Sporulation protein Cse60 comes from bacteria of the phylum Bacillota, and here it is the target for a nanobody. The site in question spans several beta strands, along with neighboring loops and part of a helix.

The target sequence, which may be one domain of the protein: MKIKIFKDFIGDGFDIVNLENEINNFIKNKKVIDIKQSVIYDNEIGQGFITMTVLYENTKKIDNDYKLL

The starting nanobody: EVQLVESGGGLVQPGGSLRLSCAASGRISGPFFMGWYRQAPGKGRELVAGIFSDDGRTGYADSVKGRFTISRDNAKNTLYLQMNSLRPEDTAVYYCAFSRLNPLGLPLLGASYWGQGTLVTVSS

Co-folded model of the target and the binder:
Amino acid sequence: MKIKIFKDFIGDGFDIVNLENEINNFIKNKKVIDIKQSVIYDNEIGQGFITMTVLYENTKKIDNDYKLL
Amino acid sequence: EVQLVESGGGLVQPGGSLRLSCAASGRISGPFFMGWYRQAPGKGRELVAGIFSDDGRTGYADSVKGRFTISRDNAKNTLYLQMNSLRPEDTAVYYCAFSRLNPLGLPLLGASYWGQGTLVTVSS
Repeated sequence: MKIKIFKDFIGDGFDIVNLENEINNFIKNKKVIDIKQSVIYDNEIGQGFITMTVLYENTKKIDNDYKLL
Repeated sequence: EVQLVESGGGLVQPGGSLRLSCAASGRISGPFFMGWYRQAPGKGRELVAGIFSDDGRTGYADSVKGRFTISRDNAKNTLYLQMNSLRPEDTAVYYCAFSRLNPLGLPLLGASYWGQGTLVTVSS
């Protein structure tokens, strides 16, 4: 089991679609076990942030083990 | 213990360009979120562009996307904002801020450093 953390800004001008695309591209050849989301807002700088933690396993090509006699 | 000094502000005509610099001095350890903010008269402070020091991810406000570019020079501990195609509505005091990140790569609350600001005026 492996973990990949994606993070980004929340608010005007920061592109959630870009974050979605990055995650979808990363997981297209992975076995996804879970995805977790965390959000924080920092009042001192007036900015929100998001993380997306993807728990996954690498997908292997189907090999010849099921073809053995 | 971190000091930030902005420079590069000034008067420029619409369509012009400016490059802002933010020089960091003092002890800087660990990863940062580094941002450029602006405050126009009578308005709140808004994030214009930001960059994470650990993975280099950047983001821009919609109003500046395609016109402004944030970058850094790790060797000089300097943050830059290249501002192109400037408009009168970009007129503001521009500030840089560095925020320390926790081990998960999120801002550590209450651990931010601010510069003094540099004025950018875009006028005919």

Residues are numbered sequentially along each chain, with no antibody scheme. Every structure and binding effect below is computed, and however plausible, none has been measured. Each round mutates the best design so far, called the parent.

Round 1 is D55T+L108N, in the binder's CDR2 and CDR3 loops. The starting nanobody cannot be placed reliably on the target, so the old contacts are unknown. Computed binding goes up, and this design becomes the parent. Neither T55 nor N108 holds a steady contact with the target, so the contacts don't explain the gain, and neither mutation can claim it alone.

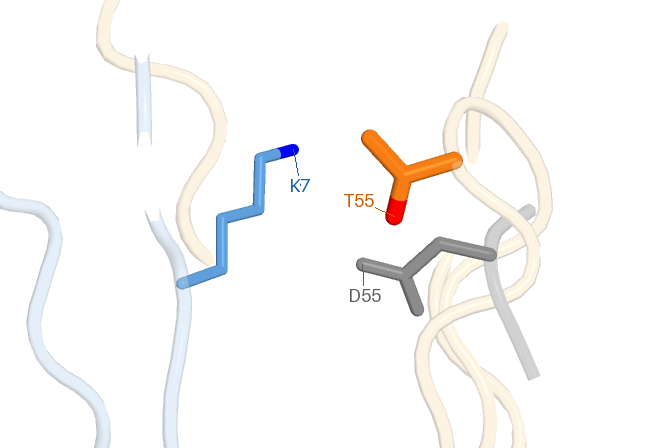
D55T beside target K7, with the old side chain in gray, the new one in orange and the target in blue. Dashes in these pictures mark polar contacts in a single prediction; the text counts only contacts that most of the models share.

Round 2 makes two CDR3 mutations, L104A+P107I. In the parent, L104 rests against the target's S38 and P107 against its F49. The pair is predicted to bind far worse and is dropped. No dependable binding position remains. A shorter side chain at 104, the loss of proline's loop-stiffening ring at 107, or both could be responsible.

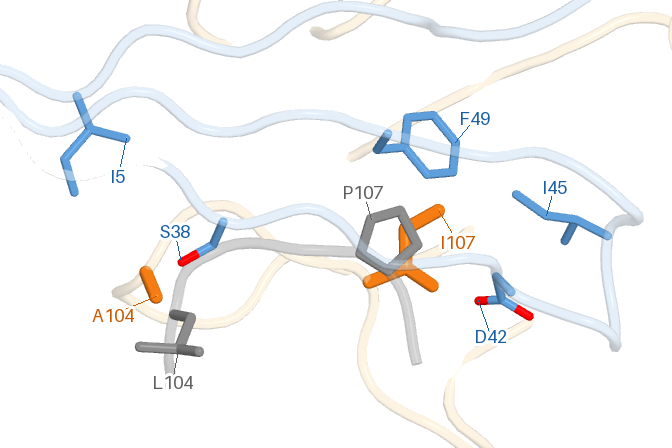
L104A+P107I with target I5, S38, D42, I45 and F49.

Round 3 tries D54W in CDR2, where the aspartate forms a salt bridge with the target's K7. The mutation is expected to hurt badly, and the model can no longer settle on a complex. Tryptophan is bulky and uncharged, so it probably gives up a useful charge pair while crowding the lysine.

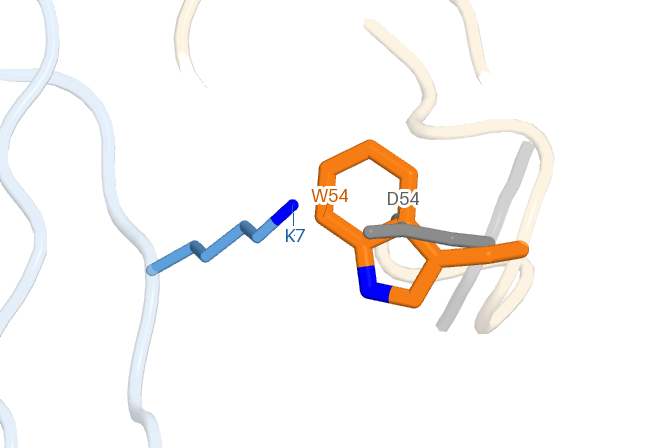
D54W laid onto the parent's pose, next to target K7.

In round 4, R57M+G105W changes two residues that meet the target's K7. R57 in CDR2 lies along that lysine, hydrogen-bonds to its backbone and forms a salt bridge with target E22. G105 in CDR3 hydrogen-bonds to K7 through its own backbone. Computed binding falls steeply, and the pose becomes uncertain. Methionine cannot make arginine's polar contacts, and tryptophan may not fit where glycine does, but the two effects can't be separated.

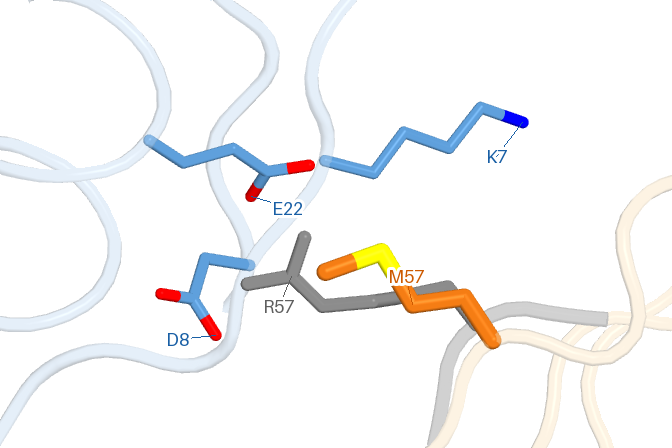
R57M laid onto the parent's pose, with target K7, D8 and E22.

Round 5 brings L106Y. This CDR3 leucine nestles among the target's S38, V39, I40, F49, I50 and T51, bridging two strands. The variant is a far poorer predicted binder, with no reliable placement. The largely nonpolar patch seems to suit a compact, branched side chain better than a long ring with a hydroxyl at its tip.

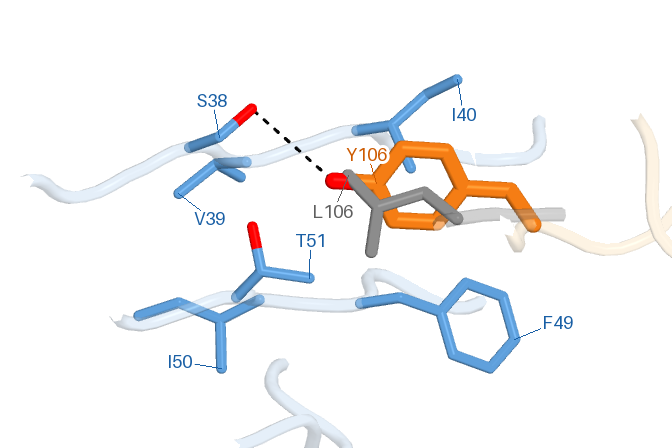
L106Y among target S38, V39, I40, F49, I50 and T51.

Round 6, F33Q+F52N, swaps two aromatic rings for amides. F33 in CDR1 and F52 in CDR2 both press against the target's F9 and F49, and F52 also touches its K7. The predicted effect is strongly negative, and the nanobody loses its defined position. Together the mutations probably break up an aromatic cluster shared by the two proteins, since amides are costly to bury without hydrogen-bond partners.

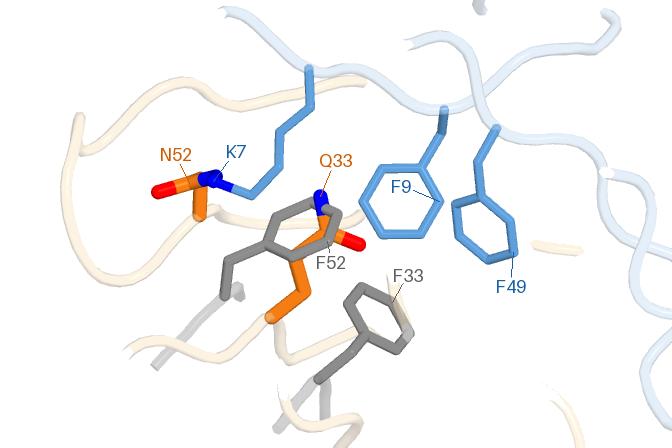
F33Q+F52N with target K7, F9 and F49.

Round 7 tests F33M alone, offering target F9 and F49 a flexible, nonpolar chain in place of the ring they touch. This design is predicted to bind worse, and its pose is unclear. Hydrophobicity alone appears insufficient here, perhaps because a flat, rigid ring fits better against other rings.

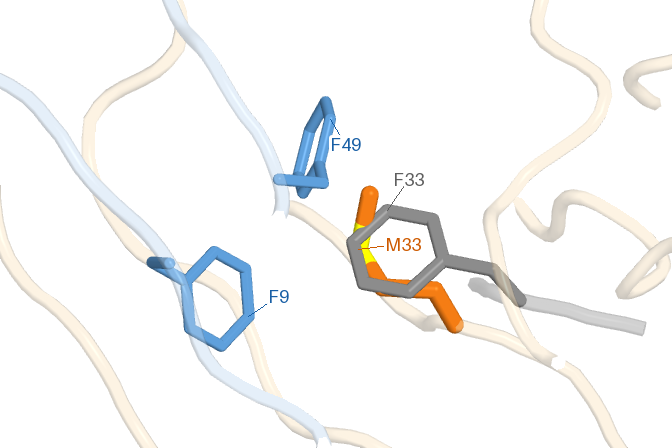
F33M beside target F9 and F49.

Round 8 is F33Y, which adds a hydroxyl to the same ring against target F9 and F49. Computed binding is about unchanged, and the parent keeps F33. Tyrosine retains both contacts, supporting the idea that the ring is what matters. Elsewhere, binder L47 loses touch with target F49 and binder D62 with target F14, at no evident net cost.

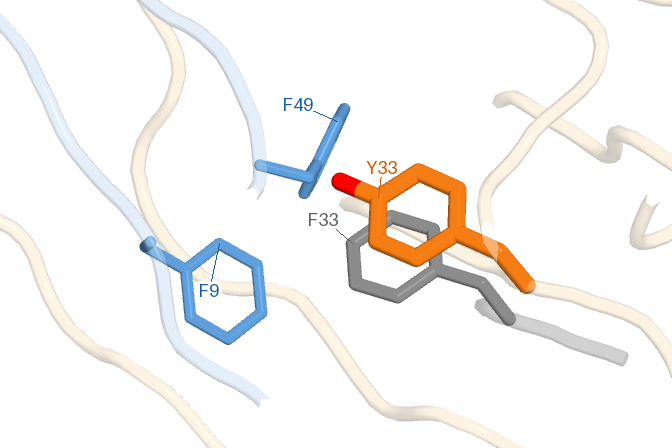
F33Y beside target F9 and F49.

Round 9 adds one methyl group with G59A, at a CDR2 glycine that only grazes the target's F9. The result is a far better predicted binder and the new parent. A59 sits against target D8 and F9, and further contacts appear: binder L47 with target Q47, binder T55 with target I5, and binder R57 with target F6. The methyl likely fills a small gap, and it may also steady the backbone so that its neighbors seat more closely.

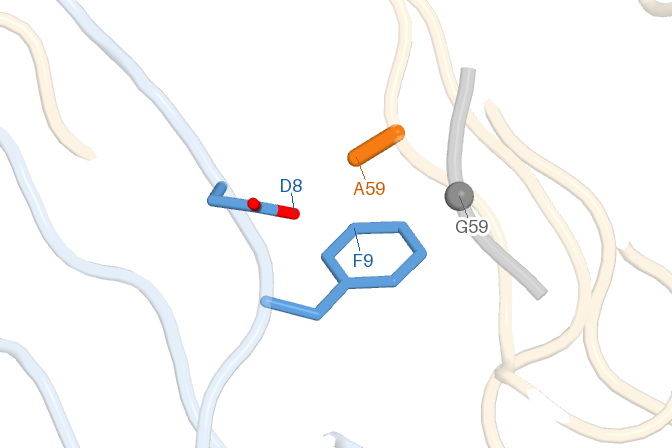
G59A with target D8 and F9.

In round 10, L106E puts a negative charge where leucine contacts the target's S38, V39, I40, F49 and I50. Computed binding drops sharply, leaving no trustworthy pose. A carboxylate would have to shed water to enter this patch, with no positive partner among those residues, which probably explains the loss.

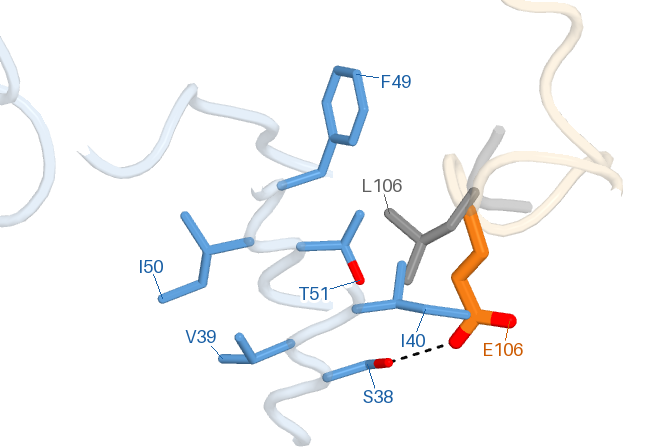
L106E among target S38, V39, I40, F49, I50 and T51.

Round 11 is S112P, at a CDR3 serine with no lasting hold on the target. It is expected to hurt a great deal. Yet the proline reaches target I45, and binder F52 picks up a contact with target F9, so the contacts don't account for the result. One possibility is that proline's restricted backbone strains the loop.

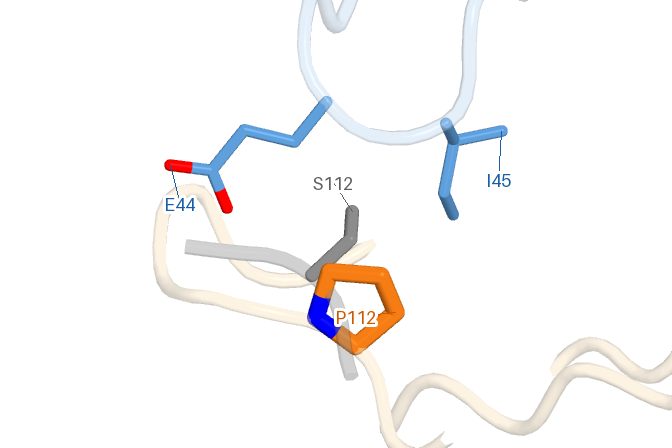
S112P near target E44 and I45.

Round 12 tries L104H, replacing the CDR3 leucine that leans on the target's S38. The predicted effect is positive, and H104 is carried forward in the new parent. Histidine touches the same serine and gains no new partner. A more polar side chain may be more comfortable beside a hydroxyl, though the contacts alone don't show why.

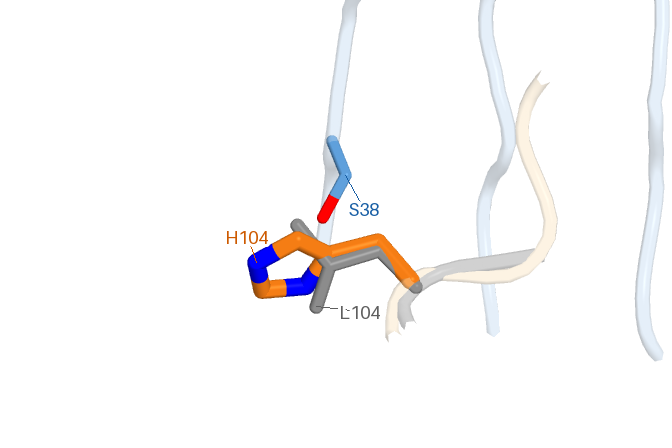
L104H beside target S38.

Round 13, F52Y, adds a hydroxyl to the CDR2 ring that lies against target K7 and F49. The variant is predicted to bind much worse and cannot be placed with any certainty. Position 33 tolerates this same substitution, which suggests that position 52 is more enclosed, with no room or partner for the hydroxyl.

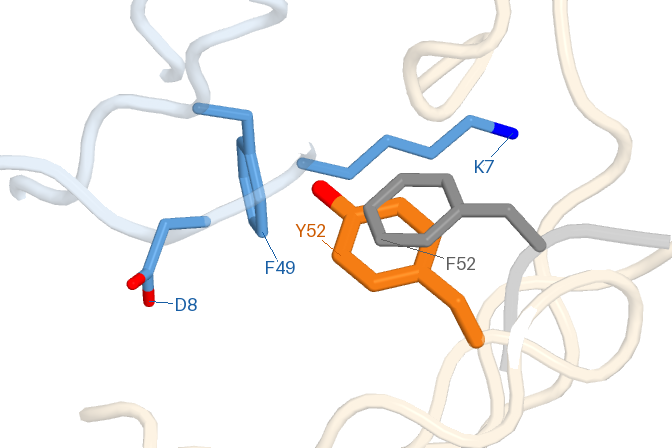
F52Y with target K7, D8 and F49.

Round 14 is the reversal A59G, removing the methyl that meets target D8 and F9. Computed binding goes down a long way. Glycine again only brushes F9, and the contacts of binder L47 with target Q47 and binder R57 with target F6 disappear. Binder F52 now touches target F9 and R57 gains a salt bridge to target D8, but these evidently don't compensate. This strengthens the case that alanine helps seat the surrounding interface.

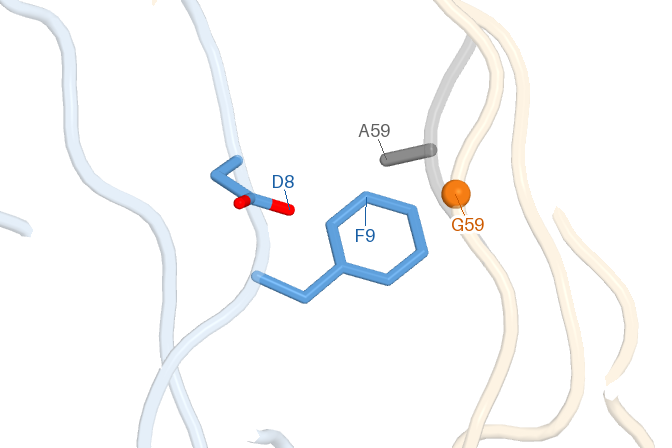
A59G with target D8 and F9.

Round 15 makes R57S+G105F. The parent's R57 lies against target F6 and K7, hydrogen-bonds to the K7 backbone and pairs with E22, while the backbone of binder G105 bonds to K7. The predicted effect is heavily negative, and no clear complex emerges. Serine is probably too short to replace arginine, and phenylalanine may distort the loop at the glycine. As in round 4, either or both could be at fault.

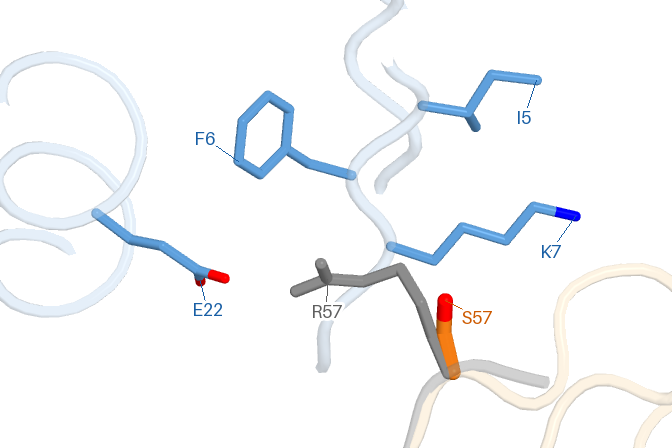
R57S laid onto the parent's pose, with target I5, F6, K7 and E22.

Round 16 is G50W, at another CDR2 glycine that just skims the target's F9. It yields a much poorer predicted binder without a settled pose. Any space beside this glycine is likely too small for tryptophan's double ring.

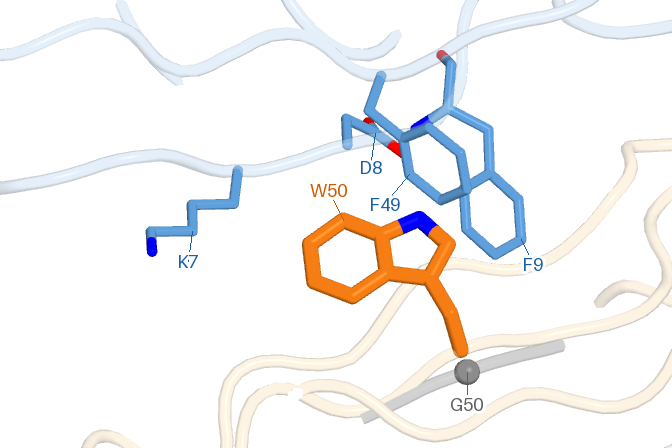
G50W laid onto the parent's pose, with target K7, D8, F9 and F49.

In round 17, P107F places an aromatic ring where the CDR3 proline meets the target's F49. The change is expected to hurt severely, and the binding position becomes doubtful. Both variants that replace this proline, here and in round 2, fare badly despite keeping the position nonpolar, so its compact shape or its grip on the backbone may be what counts.

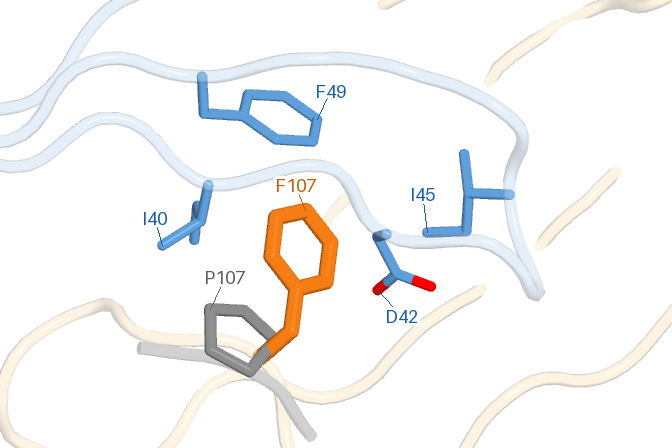
P107F with target I40, D42, I45 and F49.

Round 18 tries F52L, trading the ring against target K7 and F49 for a smaller, branched side chain. This design is predicted to bind far worse. Leucine touches target K7, F9 and F49, but the nanobody shifts. Its F33 reaches target I45 and Q47 and its R57 reaches target D8, while its framework L47 loses target F9, F14 and a backbone hydrogen bond to Q47. Given round 13 too, phenylalanine's particular shape seems to hold the interface in register.

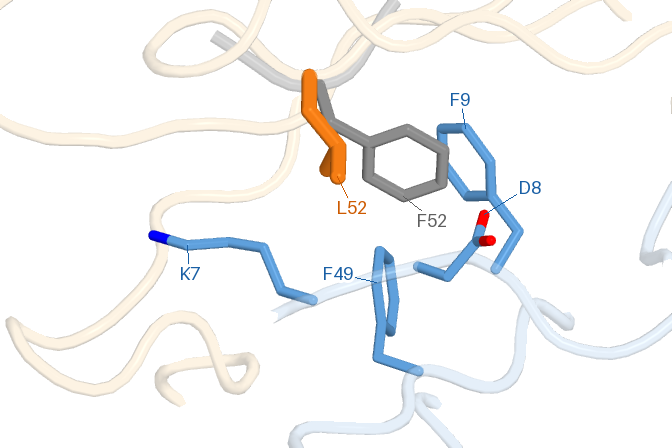
F52L, with the parent laid onto the new pose, beside target K7, D8, F9 and F49.

The best design overall carries D55T+G59A+L104H+L108N. It is a far better predicted binder than the start, and its interface is modelled with moderate confidence.

Its sequence: EVQLVESGGGLVQPGGSLRLSCAASGRISGPFFMGWYRQAPGKGRELVAGIFSDTGRTAYADSVKGRFTISRDNAKNTLYLQMNSLRPEDTAVYYCAFSRLNPHGLPNLGASYWGQGTLVTVSS

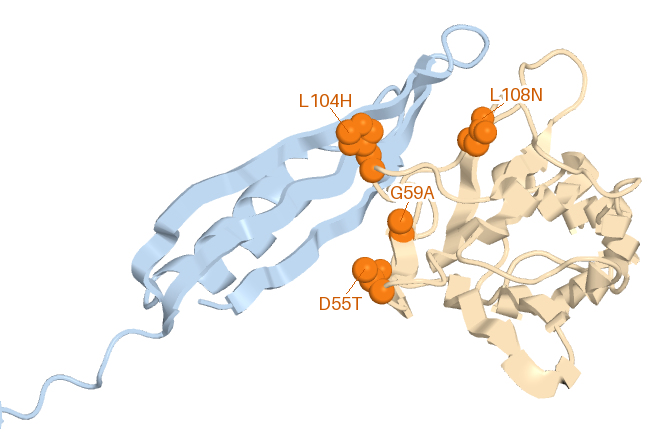
The whole final complex, with the target in pale blue, the binder in pale orange and the side chains that differ from the start as orange spheres.

For this target, the predictions favor a closely fitted nonpolar core around its F9 and F49. On the binder, that means phenylalanine or tyrosine at 33, phenylalanine at 52, alanine at 59, leucine at 106 and proline at 107. Binder L47 and L109 add to this core, and framework A61 and D62 meet the target's loop from G13 to D15, though these positions are untested.

Around the core, the predictions favor polar partners: binder D54 for the charge on target K7, binder R57 for the K7 backbone and target E22, and the backbone of binder G105 for K7, with the caveat that 57 and 105 are only ever changed together. Histidine is preferred to leucine at 104, beside target S38. The changes to avoid are bulky rings at 50, 54 or 107, tyrosine or a negative charge at 106, a hydroxyl or a smaller side chain at 52, glycine at 59 and proline at 112. On this surface, one well-placed methyl does more for computed binding than any of the large aromatic side chains tried.